# Nanobody substitutions against Mytilus LRP5_6

The target was LRP5_6 from Mytilus, possibly one domain of the protein.

Target sequence: MEFDIDTGNVTVLLEQSENVYAMDYDYKNRFIYFPRYNTHDIVRFAYPSKNTTLQTVIQSLSGPTGIAVDPTNGHIYWTDYNTNRLSRCNLDGNNVNVLSSLNSPLVIRLDLTNRWIYIVERFLGILKSRFDVAKQQNIVNSTSAPVDSMDIDTNEHRLYWINGEGDITSSKDDGSDVKTIHSTNVTAYYYAIGVVGSYIYYGNAYNQLLMVSKTPGSAQTVLYNDTSRIYSIFVLNSPGMSITIFSMFDDNLRRKLKRFFTISY

Starting nanobody, numbered sequentially along the chain like the target: QVQLVESGGGLVQAGGSLRLSCTASGRTGDIDQSAWFRQAPGKEREFLATVKWQGGTTYYMDSVKGRFTISRDKGKNTVYLQMDSLKPEDTAVYYCTAFTDLPYLTRYWGQGTQVTVSS

Computed backbone of the complex, before any changes:
Amino acid sequence: MEFDIDTGNVTVLLEQSENVYAMDYDYKNRFIYFPRYNTHDIVRFAYPSKNTTLQTVIQSLSGPTGIAVDPTNGHIYWTDYNTNRLSRCNLDGNNVNVLSSLNSPLVIRLDLTNRWIYIVERFLGILKSRFDVAKQQNIVNSTSAPVDSMDIDTNEHRLYWINGEGDITSSKDDGSDVKTIHSTNVTAYYYAIGVVGSYIYYGNAYNQLLMVSKTPGSAQTVLYNDTSRIYSIFVLNSPGMSITIFSMFDDNLRRKLKRFFTISY
Amino acid sequence: QVQLVESGGGLVQAGGSLRLSCTASGRTGDIDQSAWFRQAPGKEREFLATVKWQGGTTYYMDSVKGRFTISRDKGKNTVYLQMDSLKPEDTAVYYCTAFTDLPYLTRYWGQGTQVTVSS
Repeated sequence: MEFDIDTGNVTVLLEQSENVYAMDYDYKNRFIYFPRYNTHDIVRFAYPSKNTTLQTVIQSLSGPTGIAVDPTNGHIYWTDYNTNRLSRCNLDGNNVNVLSSLNSPLVIRLDLTNRWIYIVERFLGILKSRFDVAKQQNIVNSTSAPVDSMDIDTNEHRLYWINGEGDITSSKDDGSDVKTIHSTNVTAYYYAIGVVGSYIYYGNAYNQLLMVSKTPGSAQTVLYNDTSRIYSIFVLNSPGMSITIFSMFDDNLRRKLKRFFTISY
Repeated sequence: QVQLVESGGGLVQAGGSLRLSCTASGRTGDIDQSAWFRQAPGKEREFLATVKWQGGTTYYMDSVKGRFTISRDKGKNTVYLQMDSLKPEDTAVYYCTAFTDLPYLTRYWGQGTQVTVSS
């Protein structure tokens, strides 16, 4: 599904039989990549395109959760929640390497400009690493309220994350200058957060896409009410438009609701 | 709902050993992962170790690796922390936690058990 921030229009790009917890975009080759936790693979499809045929990139994984694409060096990085691994391969799935052991990893993001990896480790918080994993440090602690999801604004050099108590927090990309932006006061698992421009976008436990200003104390706005949870947010940084791609699928519920969404180009 | 109860804490001499237990009750079939945390007086709660109930995959913090061992007994719905070579710095309240699997990742906390290591 694609949500146009400027118009509020929703376009269904692809339907899946399972929840999609992450996705990323290869802007050079024009592929969307995503892991399938219960199918144990990573797949891709062409975007933008009317042909949404899935291509298997790598299979026989355990619990792939996070994915990130480095188109410049031709790599994909993924986390496996079940095996506690960070791994890398080529864009075609060849040359698989296990890079490090992690603590229940859920989310991965790349700063392609400054060449940093950021990973949410469920019980530790946010890990900052070089792409070769030679320099790793924990920059955000997750003690009693785990960090659920995270995104980075590379232009600001700032991280934004949401925890299990619904606190949206930001810091510099070294973990300093911590600021509380927003509090939902709802204990839940918050699957997805995305940042672009002056705004933060997140999904909640009530099947809503929400927007809040990066300015602390701002009120939230409901942008979209879905029939199921929003499990991932990808923000496409295009001039004049941001496109947020959400994976929304509960297999039994979505089969009843699939009948009339159309991809418009 | 899941309830977690820690036991096995107490007073021990430096260099000694303790085994903590965390017994789960209620809807225990949904548990995917368990972990141990501790909180020393005046400090923040810190993560120590985790175990996946399926497959038994573990992770340890460097501060306890080689001294502490996490394990589980699915038949007893119990997670253990075997603590060897105890130091006065290990003095804390020890907490058990458990999580369900994706998509929900629901978290449960125990009430804690005191461990005191005397010199």

Every structure and binding effect described here was predicted by computation, not measured.

## Round 1: Y104→Q, L105→Y

In the binder's CDR3, Y104 grazed target Y189 and Y191. L105 packed against target Y81, L106, R122 and Y189, and its backbone hydrogen-bonded to R122.

The variant came out behind the starting design in the prediction. Y105 hydrogen-bonded to target Y81 and R122 but no longer reached L106, and Q104 only brushed Y191. Binder T50 and F99 also lost packing, which may have outweighed the polar gains.

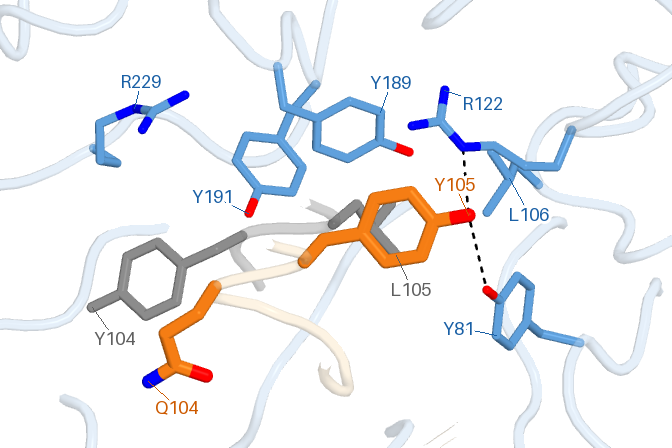
L105→Y and Y104→Q near target Y81, R122 and Y191, with old side chains gray, new ones orange and target residues blue. Here and below, any dashes link polar atoms that lie close in one sampled model; the text follows the consensus of the predictions, so the two can differ.

## Round 2: D32→I, Q33→E

In CDR1, D32 scarcely reached target Y81, while Q33 hydrogen-bonded to target Y81 and S104 and lay against F123.

This pair was superior by the score and was carried forward. Both new residues packed on target Y81, and E33 kept the hydrogen bonds. The pose shifted, letting framework R45 form a salt bridge with target E165 and framework F47 bond backbone to backbone with target T143. Better cover of the Y81 ring plausibly helped, though neither substitution was isolated.

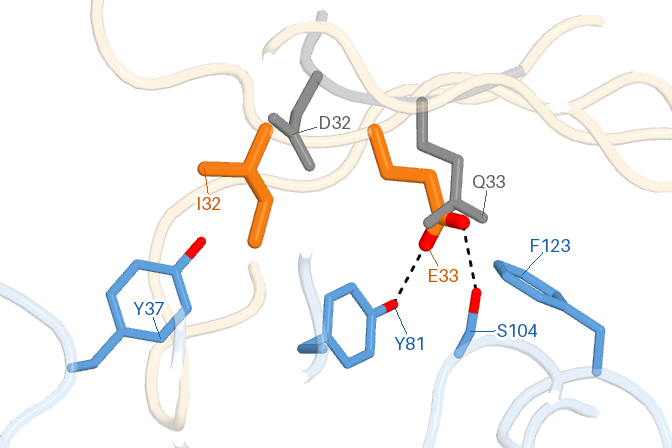
Q33→E and D32→I with target Y37, Y81, S104 and F123.

## Round 3: K52→Y, Y59→S, D101→N

In CDR2, K52 hydrogen-bonded to target N84, S104 and the Y81 backbone, and Y59 rested on target N103 and L124. In CDR3, D101 grazed target Y21 and N38.

The prediction put this variant far behind the best design so far, with no reliable placement on the target. Losing lysine was a plausible cause, since tyrosine cannot reproduce its flexible reach to several acceptors.

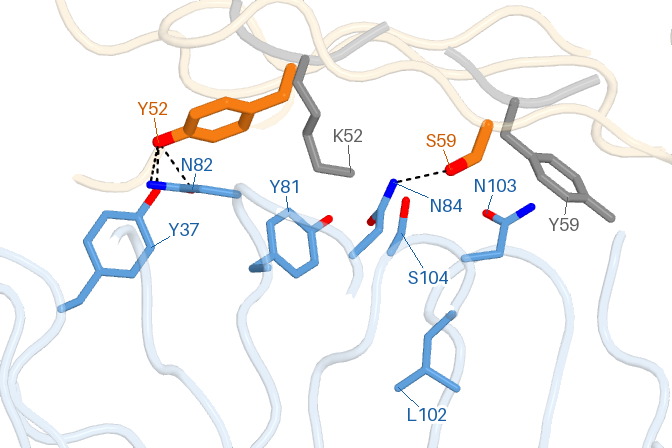
K52→Y and Y59→S with target Y81, N84, N103 and S104.

## Round 4: T57→A, Y104→Q, L105→Y

T57 in CDR2 lightly touched target N84. In the current pose, binder Y104 packed on target R229 and Y231, while L105 skimmed target Y81, R122, Y189 and Y190.

By the score, the result was far inferior. Q104 hydrogen-bonded to target Y191 and R229, Y105 packed on R122, and A57 remained peripheral. However, the binder moved and lost its framework bonds to target E165 and T143, probably a greater cost than the local gains.

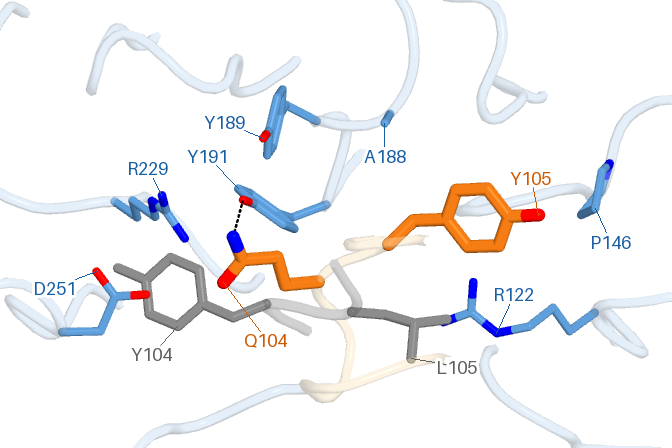
Y104→Q and L105→Y with target R122, Y189, Y191 and R229.

## Round 5: Y59→S, P103→Q, Y104→M

Binder Y59 lay on target N103 and L124. In CDR3, P103 brushed target N19 and Y231, and Y104 packed on target R229 and Y231.

The variant came out about level, so the best design so far stayed. In a shifted pose, S59 hydrogen-bonded to target N84, and Q103 packed on target Y21 and Y191 and bonded to the Y231 backbone. M104 made little contact, and binder I32, A35 and F99 lost packing. Gains and losses apparently cancelled.

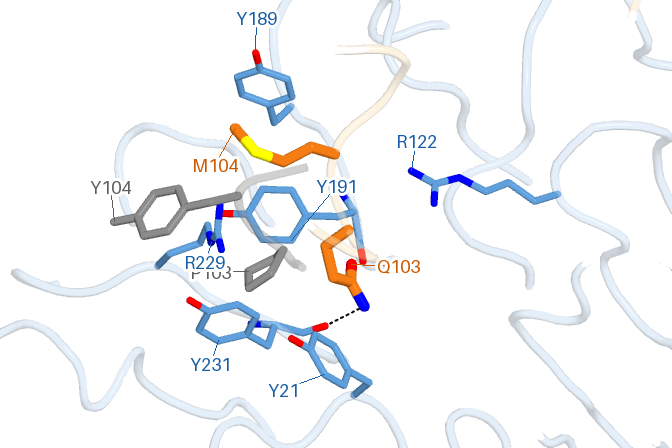
Y104→M and P103→Q with target Y21, Y191 and Y231, the old binder overlaid on the new pose.

## Round 6: E33→T

Binder E33 hydrogen-bonded to target Y81 and S104 and packed on Y81 and F123.

Threonine proved inferior by the score. It kept the bond to target Y81 and the F123 contact, but lost the S104 bond and the Y81 packing. It was probably too short to span the site.

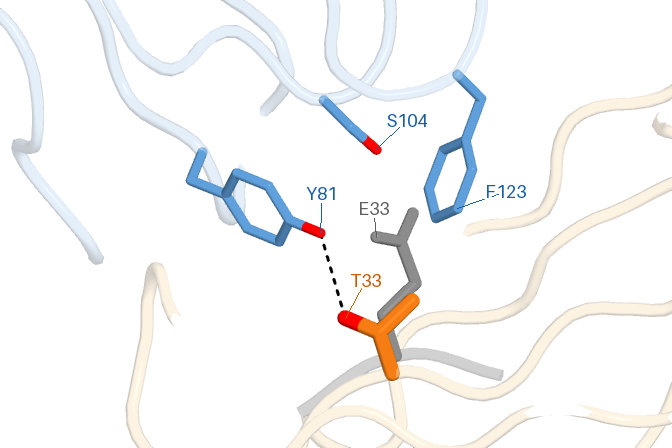
E33→T with target Y81, S104 and F123.

## Round 7: E33→L

This substitution changed the same CDR1 glutamate, with its polar tip at target Y81 and S104 and its stem near F123.

Leucine fell far behind in the prediction and gave no dependable pose. Its side chain cannot hydrogen-bond, which suggested that greasy contact alone was insufficient here.

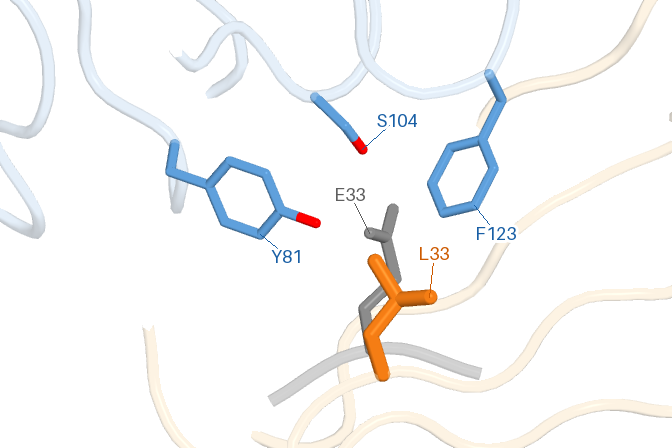
E33→L beside target Y81, S104 and F123.

## Round 8: T50→L, Y59→T, Y104→F

In CDR2, T50 packed on target F123, and Y59 on target N103 and L124. Binder Y104 lay against target R229 and Y231.

Together these were far inferior by the score. L50 still touched target F123, and F104 kept its partners and added D250, but T59 lost L124. Binder A35 left F123, and the salt bridge from binder R45 broke. Leucine may have crowded the F123 pocket, though the contacts did not single out a cause.

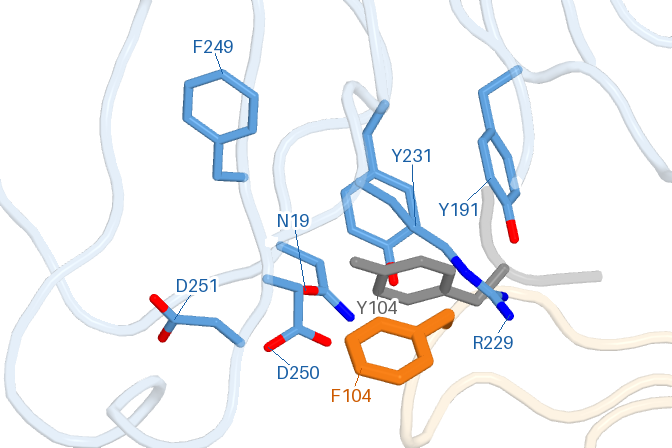
Y104→F with target R229, Y231 and D250.

## Round 9: T57→S, D101→Y, T106→E

Binder T57 hardly touched target N84. In CDR3, D101 grazed target Y21 and N38, and T106 packed on target Y189.

The variant came out ahead in the prediction and became the best design so far. Y101 packed on target Y21, Y37 and T65. E106 kept the Y189 contact and formed a salt bridge with target R229, while S57 stayed marginal. The binder backbone gained hydrogen bonds from P103 to target N19 and Y21, and from L105 to Y21. Aromatic packing and charge pairing probably seated the loop together.

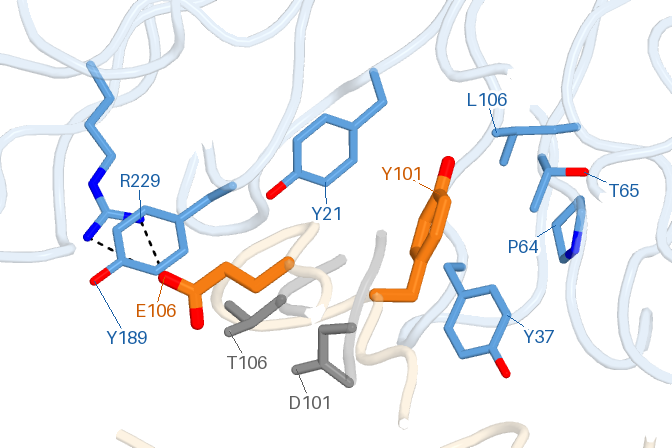
D101→Y and T106→E with target Y21, Y37, T65, Y189 and R229.

## Round 10: E33→Q, Y104→V

Binder E33 engaged target Y81, S104 and F123, and Y104 rested on target R229 and Y231.

The score rated this pair inferior. Q33 reproduced the glutamate's contacts, whereas V104 merely brushed target N19 and Y21, and binder I32 lost target Y37. Lost ring packing was the more visible explanation, but removing the charge at position 33 may also have mattered.

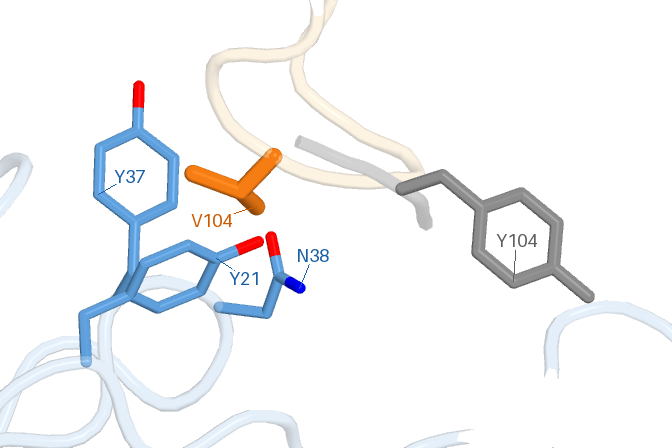
Y104→V with target Y21, Y37 and N38, the old binder overlaid on the new pose.

## Round 11: Q54→Y, Y101→L, L105→Y

Q54 in CDR2 grazed target S62 and N82. Binder Y101 packed on target Y21, Y37 and T65, while L105 packed on target Y21 and Y190 and bonded to Y21 through its backbone.

This design finished behind in the prediction. Y54 gained packing on target N82 and Y105 on target L106, but L101 fell short of T65. Backbone bonds to target Y21 vanished at binder positions 103 and 105, and one appeared at 101. CDR3 probably sat less well.

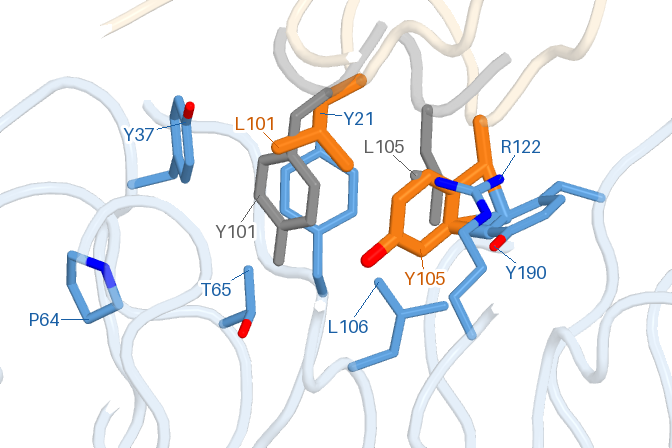
L105→Y and Y101→L with target Y21, Y37, T65 and L106.

## Round 12: E33→R, F99→V, Y101→F

Binder E33 bonded to target Y81 and S104. In CDR3, F99 packed on target R122, and Y101 on target Y21, Y37 and T65.

The outcome was far inferior by the score, and the complex could not be placed with confidence. Arginine at 33 would put a long, positive donor where an acceptor had fitted, and valine would shrink the surface against target R122. Either could have contributed.

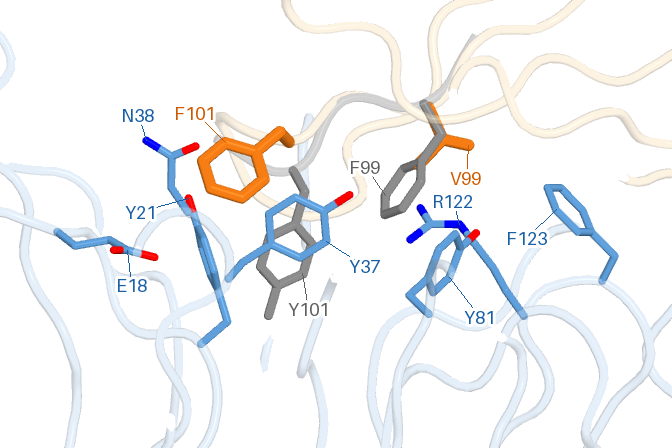
Y101→F and F99→V with target Y21, Y37, Y81 and R122.

## Round 13: E33→Y, T50→R, P103→L

Binder E33 and T50 both touched target F123, with E33 also bonded to Y81 and S104. The backbone of binder P103 hydrogen-bonded to target N19 and Y21.

The trio landed far behind in the prediction, without a credible pose. Two larger side chains may have overfilled the space around target F123, and removing proline may have loosened CDR3.

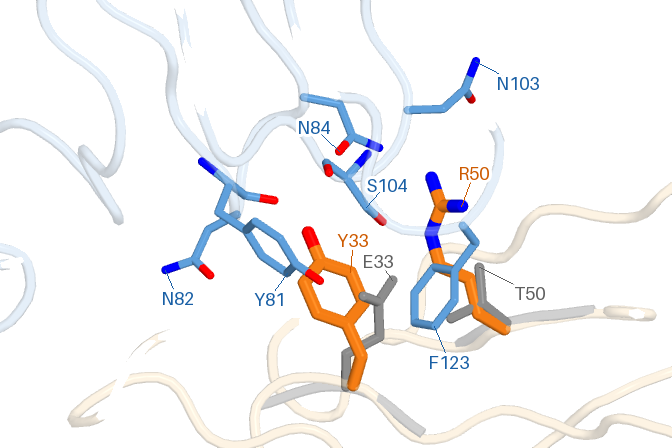
E33→Y and T50→R with target Y81, S104 and F123.

## Round 14: R107→D

R107 in CDR3 formed a salt bridge with target D148 but sat close to the similarly charged target R122.

Aspartate was superior by the score and was kept. It reversed the arrangement, pairing with target R122 while lying near D148. Framework W109 gained packing on target P146, though binder L105 lost target Y190. Pairing with R122 seemed to be worth more than pairing with D148, perhaps because R122 also supported binder F99.

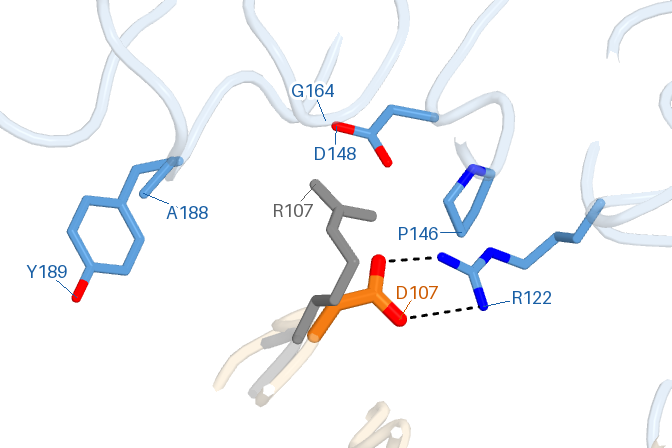
R107→D with target R122, P146 and D148.

## Round 15: E33→W, E106→I

Binder E33 bridged target Y81 and S104. Binder E106 packed against and hydrogen-bonded to target Y191, and paired with R229.

The prediction left this variant far behind, with its position unresolved. Both acidic anchors were gone: tryptophan was probably too bulky, and isoleucine offered nothing to balance the charge of target R229.

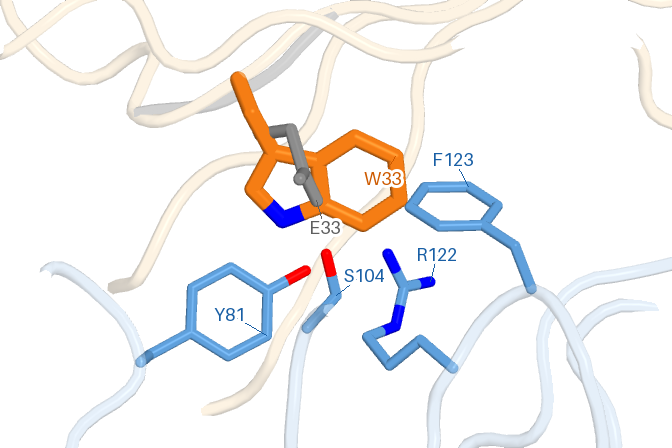
E33→W with target Y81, S104, R122 and F123.

## Round 16: Y59→W, L105→N, D107→P

Binder Y59 lay on target N103 and L124. L105 packed on target Y21 and Y191, with a backbone bond to Y21, and D107 paired with target R122 near D148.

By the score, this combination was inferior. W59 extended its packing to target S101 and L102, and P107 touched Y189, but N105 made only faint contacts. The pose shifted, and the salt bridges to target R122 and E165 disappeared. Broader CDR2 packing apparently did not repay those losses.

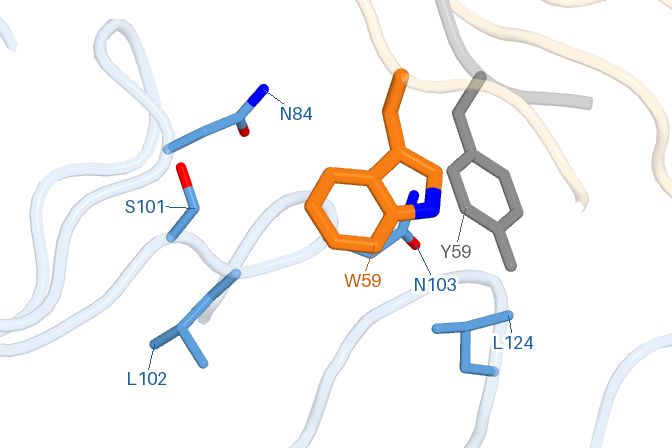
Y59→W with target S101, L102, N103 and L124.

## The final design

The best design overall came from round 14 and carried D32→I, Q33→E, T57→S, D101→Y, T106→E and R107→D. It came out far ahead of the start in the prediction, with a confidently modelled interface.

Final sequence: QVQLVESGGGLVQAGGSLRLSCTASGRTGDIIESAWFRQAPGKEREFLATVKWQGGSTYYMDSVKGRFTISRDKGKNTVYLQMDSLKPEDTAVYYCTAFTYLPYLEDYWGQGTQVTVSS

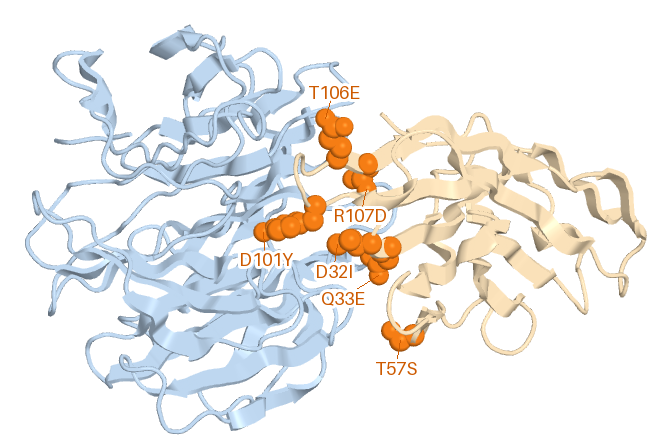
The final complex, with the target pale blue, the binder pale orange and side chains that differ from the start as orange spheres.

## What the target wanted

The predictions favored close packing around target F123, supplied by binder E33, A35, F37, F47 and T50. Position 33 suited a medium-length hydrogen-bond acceptor reaching target Y81 and S104. Threonine and leucine each fared worse, as did every variant with arginine or an aromatic ring there. Nearby, I32 covered target Y37 and Y81, and K52 donated hydrogen bonds.

In CDR3, the predictions favored Y101 against target Y21, Y37 and T65, with P103 and L105 holding the backbone against Y21. They favored acids at 106 and 107, facing target R229 and R122, although only D107 was tested alone. No variant replacing binder Y104 or L105 came out ahead.

The changes to avoid were those that added bulk around target F123, removed the acidic anchors, or gained local contacts while breaking the framework's bonds to target E165 and T143.